Scientist: An arginine juts from a loop of our target, the terminase small subunit of Frigoriglobus tundricola, and an antibody Fv sits against it.

The target sequence is MALNSRQLRFIAAYLQGLREGTPCATTAYLSAGYRASRESAHASASRLLASEPVQQLVRPAAQAIEAARLQQVRGLEAMRDQIMEQYGSAPVHTE

The starting Fv is VH: QVQLQESGAEVMKPGASVKISCKATGYTFTDDYTEWMKQRPGGGLEYIGEINPKNGETYYNEKFKGKATFTADTSSNTAYMQLSSLTSEDSAVYYCAREDISGRYWGQGTTLTVSS VL: DIELTQSPATLSVTPGDSVSLSCRASQSVGSFLHWYQQKSHEPPRLLIKYASQLASGIPSRFSGSGSGTDFTLSINSVETEDFGMYFCGQDYPGPITFGGGTKLEIK

Predicted starting complex, target first:
Amino acid sequence: MALNSRQLRFIAAYLQGLREGTPCATTAYLSAGYRASRESAHASASRLLASEPVQQLVRPAAQAIEAARLQQVRGLEAMRDQIMEQYGSAPVHTE
Amino acid sequence: QVQLQESGAEVMKPGASVKISCKATGYTFTDDYTEWMKQRPGGGLEYIGEINPKNGETYYNEKFKGKATFTADTSSNTAYMQLSSLTSEDSAVYYCAREDISGRYWGQGTTLTVSS
Amino acid sequence: DIELTQSPATLSVTPGDSVSLSCRASQSVGSFLHWYQQKSHEPPRLLIKYASQLASGIPSRFSGSGSGTDFTLSINSVETEDFGMYFCGQDYPGPITFGGGTKLEIK
Repeated sequence: MALNSRQLRFIAAYLQGLREGTPCATTAYLSAGYRASRESAHASASRLLASEPVQQLVRPAAQAIEAARLQQVRGLEAMRDQIMEQYGSAPVHTE
Repeated sequence: QVQLQESGAEVMKPGASVKISCKATGYTFTDDYTEWMKQRPGGGLEYIGEINPKNGETYYNEKFKGKATFTADTSSNTAYMQLSSLTSEDSAVYYCAREDISGRYWGQGTTLTVSS
Repeated sequence: DIELTQSPATLSVTPGDSVSLSCRASQSVGSFLHWYQQKSHEPPRLLIKYASQLASGIPSRFSGSGSGTDFTLSINSVETEDFGMYFCGQDYPGPITFGGGTKLEIK
């Protein structure tokens, strides 16, 4: 199913938010150039995100983003565990 | 390159209707919205509304509801705006436009003169 | 509708001068504010998109700044080809609106 340029801009903006850890369909909808009223943007964004043509692209990309994020976290946890094993039980700094 | 070629200048009497065309080349017509703008002499630009050529969905600025009607013909890659019940307030240059992430591309404009 | 107010209405300058044009929105438009140049009998030409991004083919003497409600277009060392009308336009959700314009004219 072919997507128009606003649908593609919406997907790109939504996925960018997902990569940054702050996904927001309403923000992506507004960034895509839709001329809906601000009051109705939330409902329209939710419908657009849930639509099958959009989900055919978003679903696999979101899965890939999450997989990459988990790989990064596991790498950092392994590094933390190696440090703790080598240098003893120093207090852990919180972020 | 993206080009929007509008139909030629029109001189009309009050009460008539006119249909302005906007032929698109250099992009996939059904991929983007076609926007319509009005500019009166010495005045600023006004947004009339837009059409999605893929499915015919329209959005009209409230000011122009009942005045303007948009259609699109995907077989000729042409968008149309019809203006009805013309008055002297409709005398203006009318632009079609197309927006993507690189910018907004404007047609050359159609001058409409409504006089008795 | 979001109203855009441009000032000044007219700027009279000598080539080589640097100028700033103002556009103020009646409510926040984020960065969805664009600047256009229009010469007599021509369609608008995009100069600056999204408040501060220089459009393709536009000389670097043009720049834009601002976000939210207050925006500025700057022209560093005006050239004779720069005289004409300048409009701001916003495409935040809802109807697109434009400012009334600033005329840049030779002194």

Numbering is sequential along each chain, with H: for heavy, L: for light and no prefix for the target. What does the site offer?

Colleague: That arginine, R35, and a helix carrying S5, R6 and R9 make it positively charged. H:E50 pairs with R6 and R35, H:E99 pairs with R9, and H:Y33 rests against R6. All structures and outcomes here are computed, and none is measured.

Scientist: What does H:D32→S/H:E99→W/L:D91→R do?

Colleague: Computed binding goes down, and no reliable pose emerges. In the parent sequence, H:D32 in CDR-H1 hydrogen-bonds to S5, H:E99 in CDR-H3 holds R9, and L:D91 in CDR-L3 grazes R35. Losing three acids and adding an arginine probably suits this positive surface poorly.

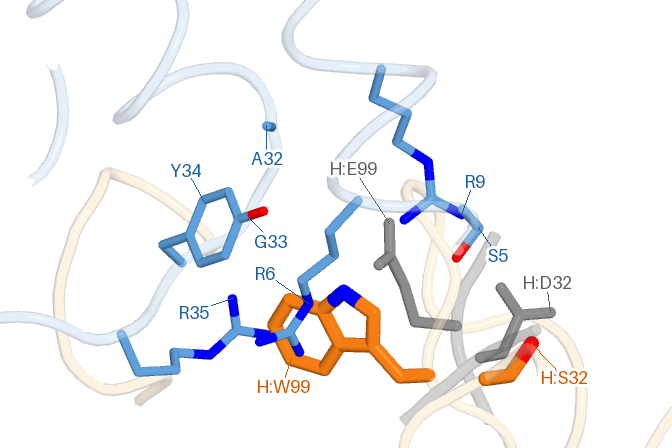
H:E99→W and H:D32→S overlaid on the parent pose near S5, R6 and R9, with old side chains gray, new ones orange and target residues blue. These views use one predicted model apiece and draw its polar contacts as dashes; some don't hold up in repeat predictions, and the text doesn't count them.

Scientist: And H:E99→D/L:Y92→L?

Colleague: This design is predicted to bind more tightly and becomes the parent sequence. The shorter acid keeps the R9 salt bridge, adds one to R6 and hydrogen-bonds to S5 through backbone. In CDR-L3, L:L92 makes a backbone hydrogen bond to R35, where tyrosine had no steady contact. Either mutation could be responsible.

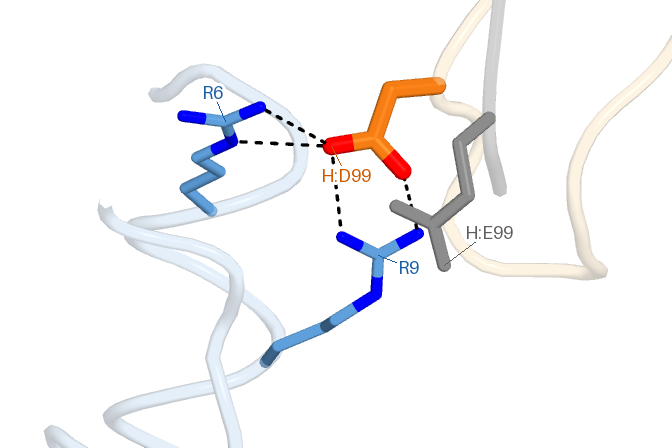
H:E99→D with R6 and R9.

Scientist: How about H:Y33→W/L:S28→T/L:F32→L?

Colleague: Computed binding drops sharply, with no dependable pose. H:Y33 in CDR-H1 lay against R6 and L:F32 in CDR-L1 against S31, while L:S28 had no lasting contact. Altering both rings may disturb the fit on both sides of the site.

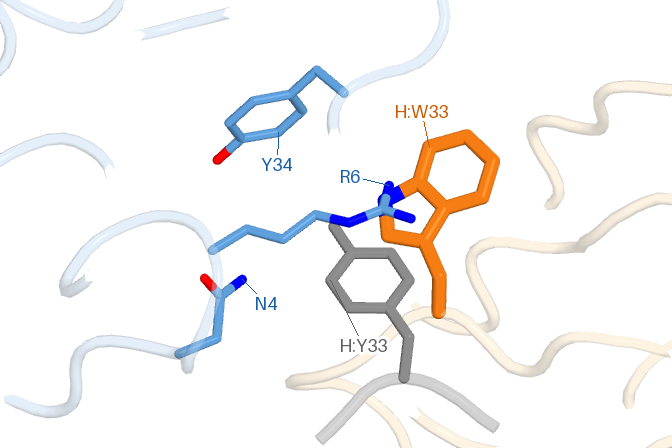
H:Y33→W with N4, R6 and Y34.

Scientist: What comes of H:Y33→L/L:D91→T?

Colleague: It is predicted to bind far more weakly, and its placement is uncertain. The ring against R6 is gone, as is the acid at L:91, a residue that had a backbone hydrogen bond to R35. Their effects can't be separated.

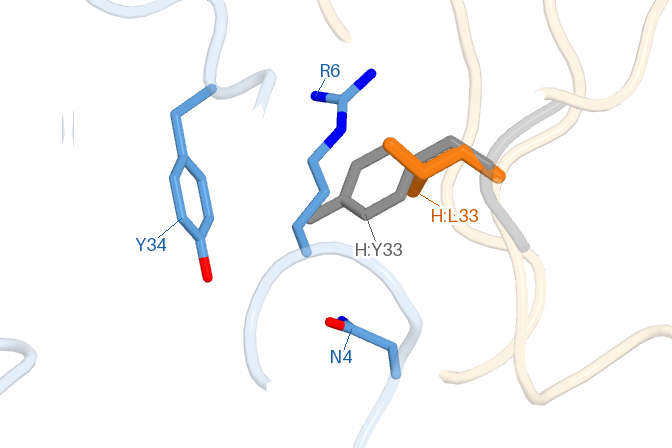
H:Y33→L overlaid on the parent pose near N4, R6 and Y34.

Scientist: Take H:D31→L/L:P93→D/L:G94→I.

Colleague: Computed binding goes down. In CDR-H1, H:L31 trades a backbone bond with S5 for packing on N4. In CDR-L3, L:D93 loses proline's contact with L30, and L:I94 leans on R35 and A36 without glycine's hydrogen bonds. H:E35 and H:E50 gain salt bridges to R35, but H:E35 and H:D99 lose theirs to R6, which may be a poor exchange.

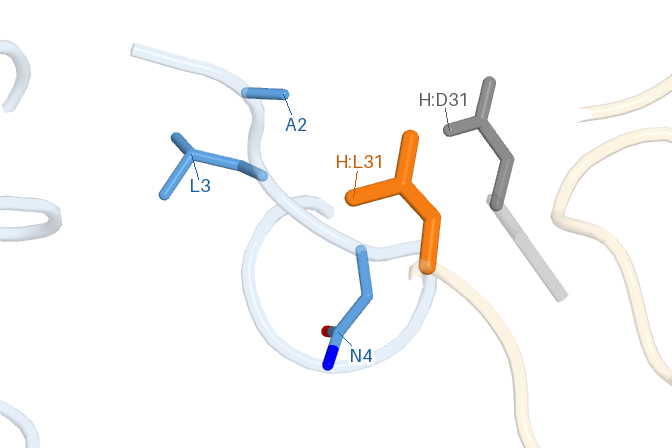
H:D31→L with A2, L3 and N4.

Scientist: What about H:Y33→D/L:F32→N/L:G94→W?

Colleague: Predicted binding falls steeply, and the Fv finds no convincing position. The rings that met R6 and S31 disappear, and a bulky tryptophan replaces the glycine bonded to R35. An acid near R6 sounds attractive, but it doesn't rescue this combination.

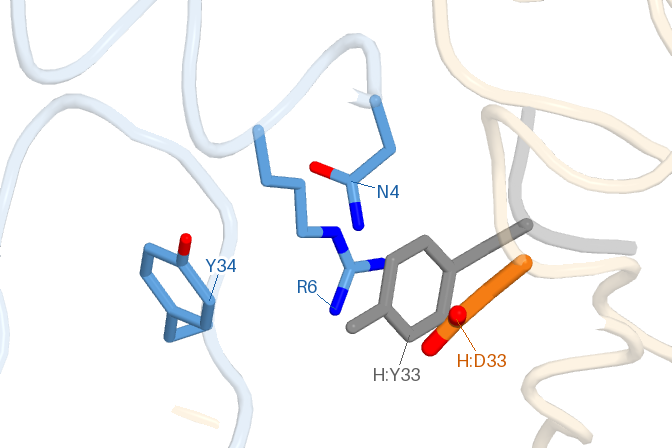
H:Y33→D overlaid on the parent pose near N4, R6 and Y34.

Scientist: And H:Y33→F alone?

Colleague: The design is predicted to bind more weakly. Phenylalanine still lies against R6 and also touches Y34, so the contacts don't explain the loss. Since only the hydroxyl is removed, I infer that it contributes.

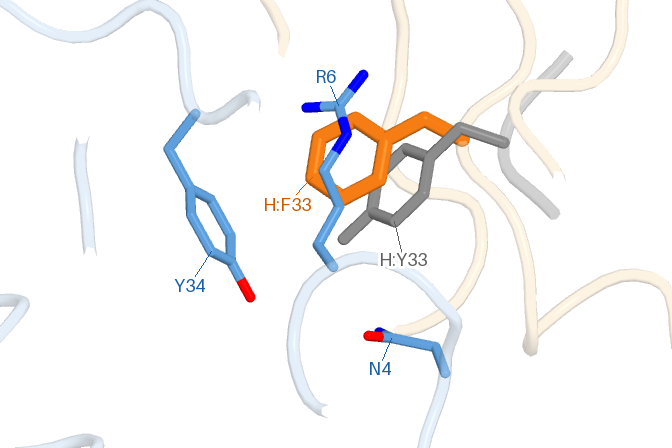
H:Y33→F with N4, R6 and Y34.

Scientist: How does H:D31→F/H:D32→S/L:P95→V fare?

Colleague: Computed binding goes down, and the pose shifts. H:F31 bonds to the backbone of L3 instead of S5, H:S32 gives up the S5 hydrogen bond, and L:V95 in CDR-L3 loses proline's faint touch on R35. H:Y33 slides from R6 toward the target's N-terminus. The CDR-H1 bonds to S5 may help keep the Fv in register.

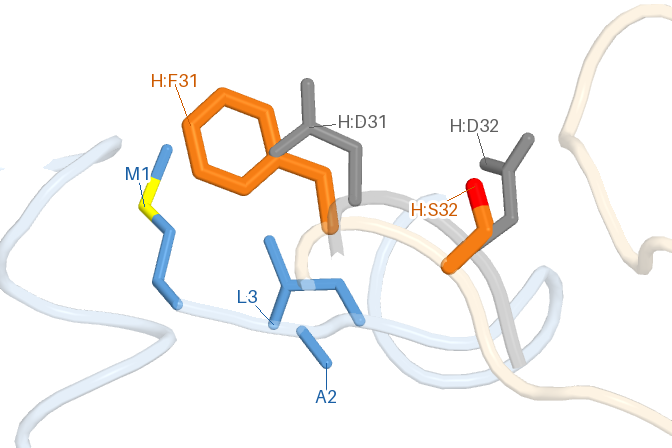
H:D31→F and H:D32→S with M1, A2 and L3, the old binder overlaid on the new pose.

Scientist: What does H:K54→Q do?

Colleague: It is predicted to bind much more tightly, and it becomes the parent sequence. This CDR-H2 glutamine keeps lysine's hydrogen bond to the A2 backbone, and also hydrogen-bonds to and packs against N4. An amide can both donate and accept, which suits asparagine, and shedding a positive charge probably helps too.

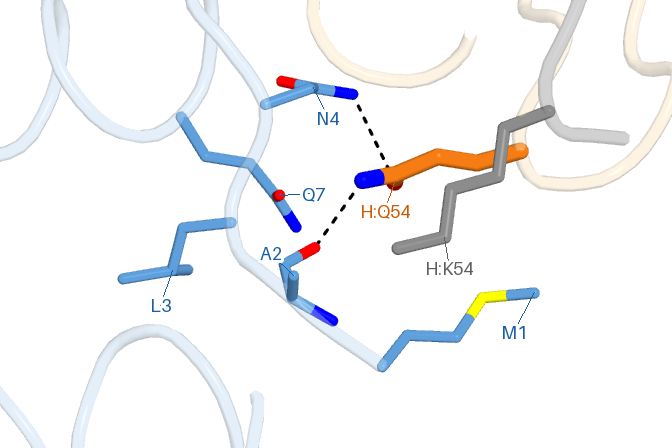
H:K54→Q with A2, N4 and Q7.

Scientist: And H:Y33→R/L:Y50→K?

Colleague: Computed binding plunges, leaving no trustworthy pose. H:Y33 lay on R6, and L:Y50 in CDR-L2 brushed R9. Each replacement puts a positive charge by an arginine, so repulsion is plausible.

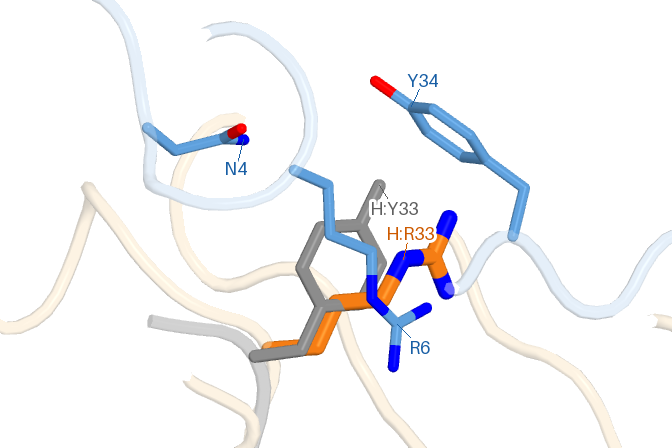
H:Y33→R overlaid on the parent pose near N4, R6 and Y34.

Scientist: What happens with H:D31→N/L:F32→N/L:P93→M?

Colleague: Computed binding goes up, making this the parent sequence. H:N31 keeps the backbone-to-backbone bond with S5. L:N32 still packs on S31 and adds a hydrogen bond to its backbone, while the longer L:M93 reaches R38 as well as L30. L:Y50 now hydrogen-bonds to R9, and L:L92 settles against L30 and S31. Some backbone bonds to R35 and the H:Q54 packing on N4 are lost. No single mutation can claim the gain.

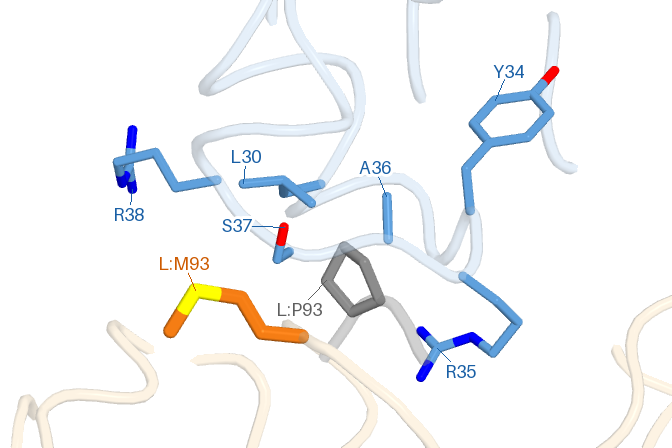
L:P93→M with L30, R35 and R38.

Scientist: How about H:I101→L/L:Q53→T?

Colleague: Predicted binding is about the same, so the parent sequence stays. In CDR-H3, isoleucine packed on L8 and had a backbone bond to S5. Leucine lies against S5, L8 and R9, while H:N31 and H:D99 pick up bonds to S5, apparently an even trade. Neither residue at L:53 in CDR-L2 makes steady contact.

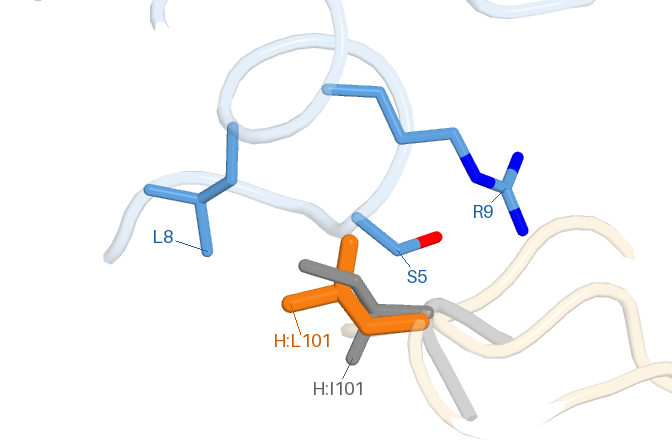
H:I101→L with S5, L8 and R9.

Scientist: And H:I101→L/L:G30→L/L:L92→Y?

Colleague: Computed binding holds level, and the mutations aren't kept. H:L101 behaves as before, and L:L30 in CDR-L1 only skims T27. L:Y92 keeps the packing on L30 and S31 and adds a hydrogen bond to R38. Extra contacts need not mean tighter predicted binding.

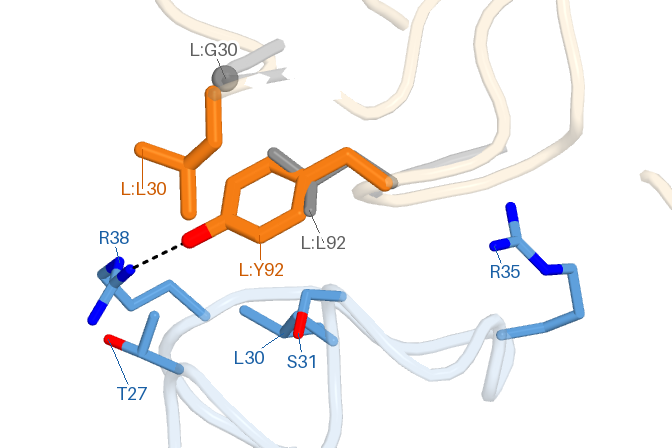
L:L92→Y and L:G30→L with T27, L30, S31 and R38.

Scientist: What of H:Y33→V/H:D100→E/L:Y50→R?

Colleague: This design is predicted to bind more weakly. Valine still touches R6, and H:E100 in CDR-H3 keeps the backbone bond to R9. But L:R50 bonds to the S31 backbone instead of R9, and H:Q54 lets go of A2. Those lost bonds, the added positive charge or the missing ring at H:33 could each matter.

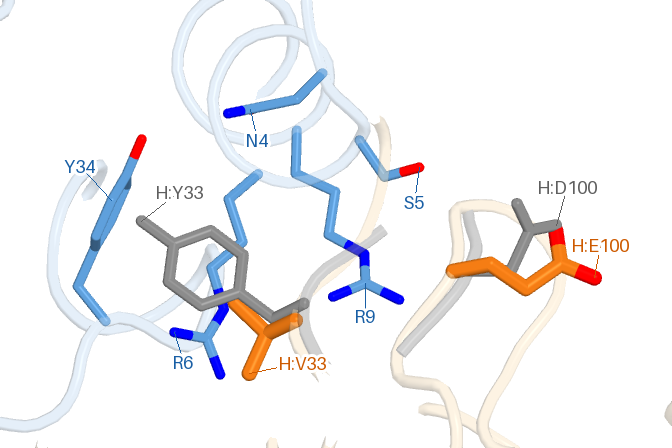
H:D100→E and H:Y33→V with R6, R9 and Y34.

Scientist: And L:L92→Y by itself?

Colleague: Computed binding is essentially unchanged, and leucine stays. Both side chains lie against L30 and S31, so either seems adequate. This also suggests that H:E99→D drove the earlier paired gain, though the surrounding sequence has changed since.

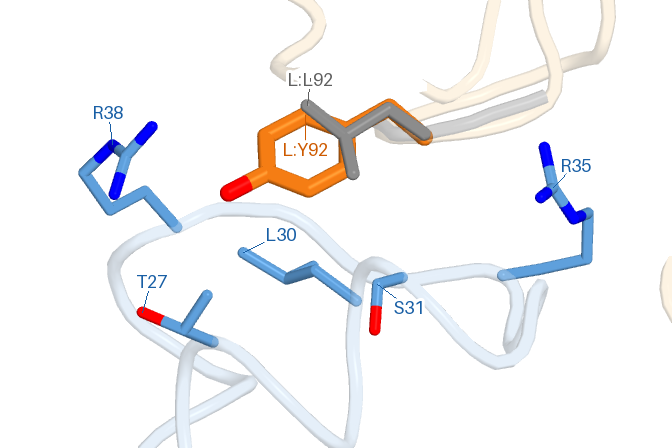
L:L92→Y with L30, S31 and R38.

Scientist: What does H:Y33→Q/H:N52→R give?

Colleague: Predicted binding is far weaker, with no credible pose. The ring on R6 is removed, and H:N52 in CDR-H2, which only grazed N4, becomes a long cation facing a positive site. Both could contribute.

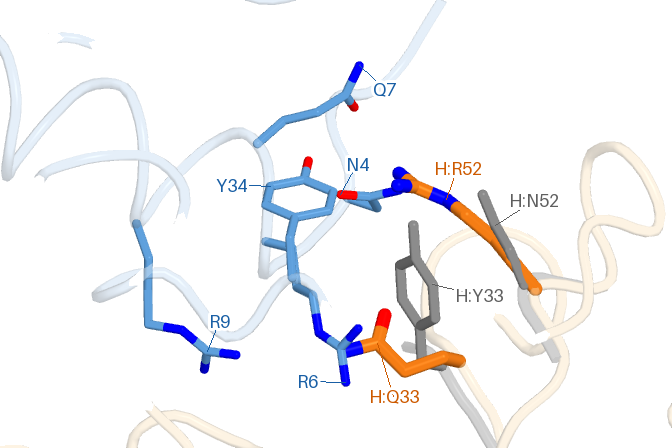
H:Y33→Q and H:N52→R overlaid on the parent pose near N4, R6 and Q7.

Scientist: Which design comes out best overall?

Colleague: The one carrying H:D31→N/H:K54→Q/H:E99→D/L:F32→N/L:Y92→L/L:P93→M. It is predicted to bind far more tightly than the starting Fv, with a confidently modelled interface.

Its sequence is VH: QVQLQESGAEVMKPGASVKISCKATGYTFTNDYTEWMKQRPGGGLEYIGEINPQNGETYYNEKFKGKATFTADTSSNTAYMQLSSLTSEDSAVYYCARDDISGRYWGQGTTLTVSS VL: DIELTQSPATLSVTPGDSVSLSCRASQSVGSNLHWYQQKSHEPPRLLIKYASQLASGIPSRFSGSGSGTDFTLSINSVETEDFGMYFCGQDLMGPITFGGGTKLEIK

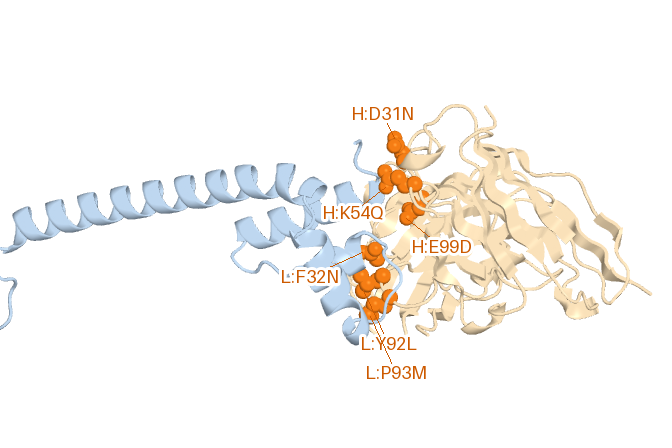
The whole final complex, with the target pale blue, the binder pale orange and side chains that differ from the start as orange spheres.

Scientist: So what does this target want from a binder?

Colleague: The predictions favor acids around the helix arginines, with H:E35 and H:E50 on R6 and aspartate at H:99 bridging R6 and R9. They favor tyrosine at H:33 against R6, since every design replacing it does worse, although only phenylalanine is tested alone. The N-terminal stretch suits hydrogen bonding, from glutamine at H:54 to A2 and N4, and from H:N31 and H:D32 to S5.

Across the site, they favor a small amide at L:32 by S31, tyrosine at L:50 for R9, and methionine at L:93 with leucine or tyrosine at L:92 over L30. R35 is held by packing from H:Y47, H:E50 and H:Y59 and by backbone bonds involving L:D91 and L:G94. Isoleucine or leucine at H:101 covers L8.

Judging mostly from combined mutations, they disfavor new positive charges at the interface, stripping the acids at H:32, H:99 or L:91, and bulky side chains at H:31 or L:94.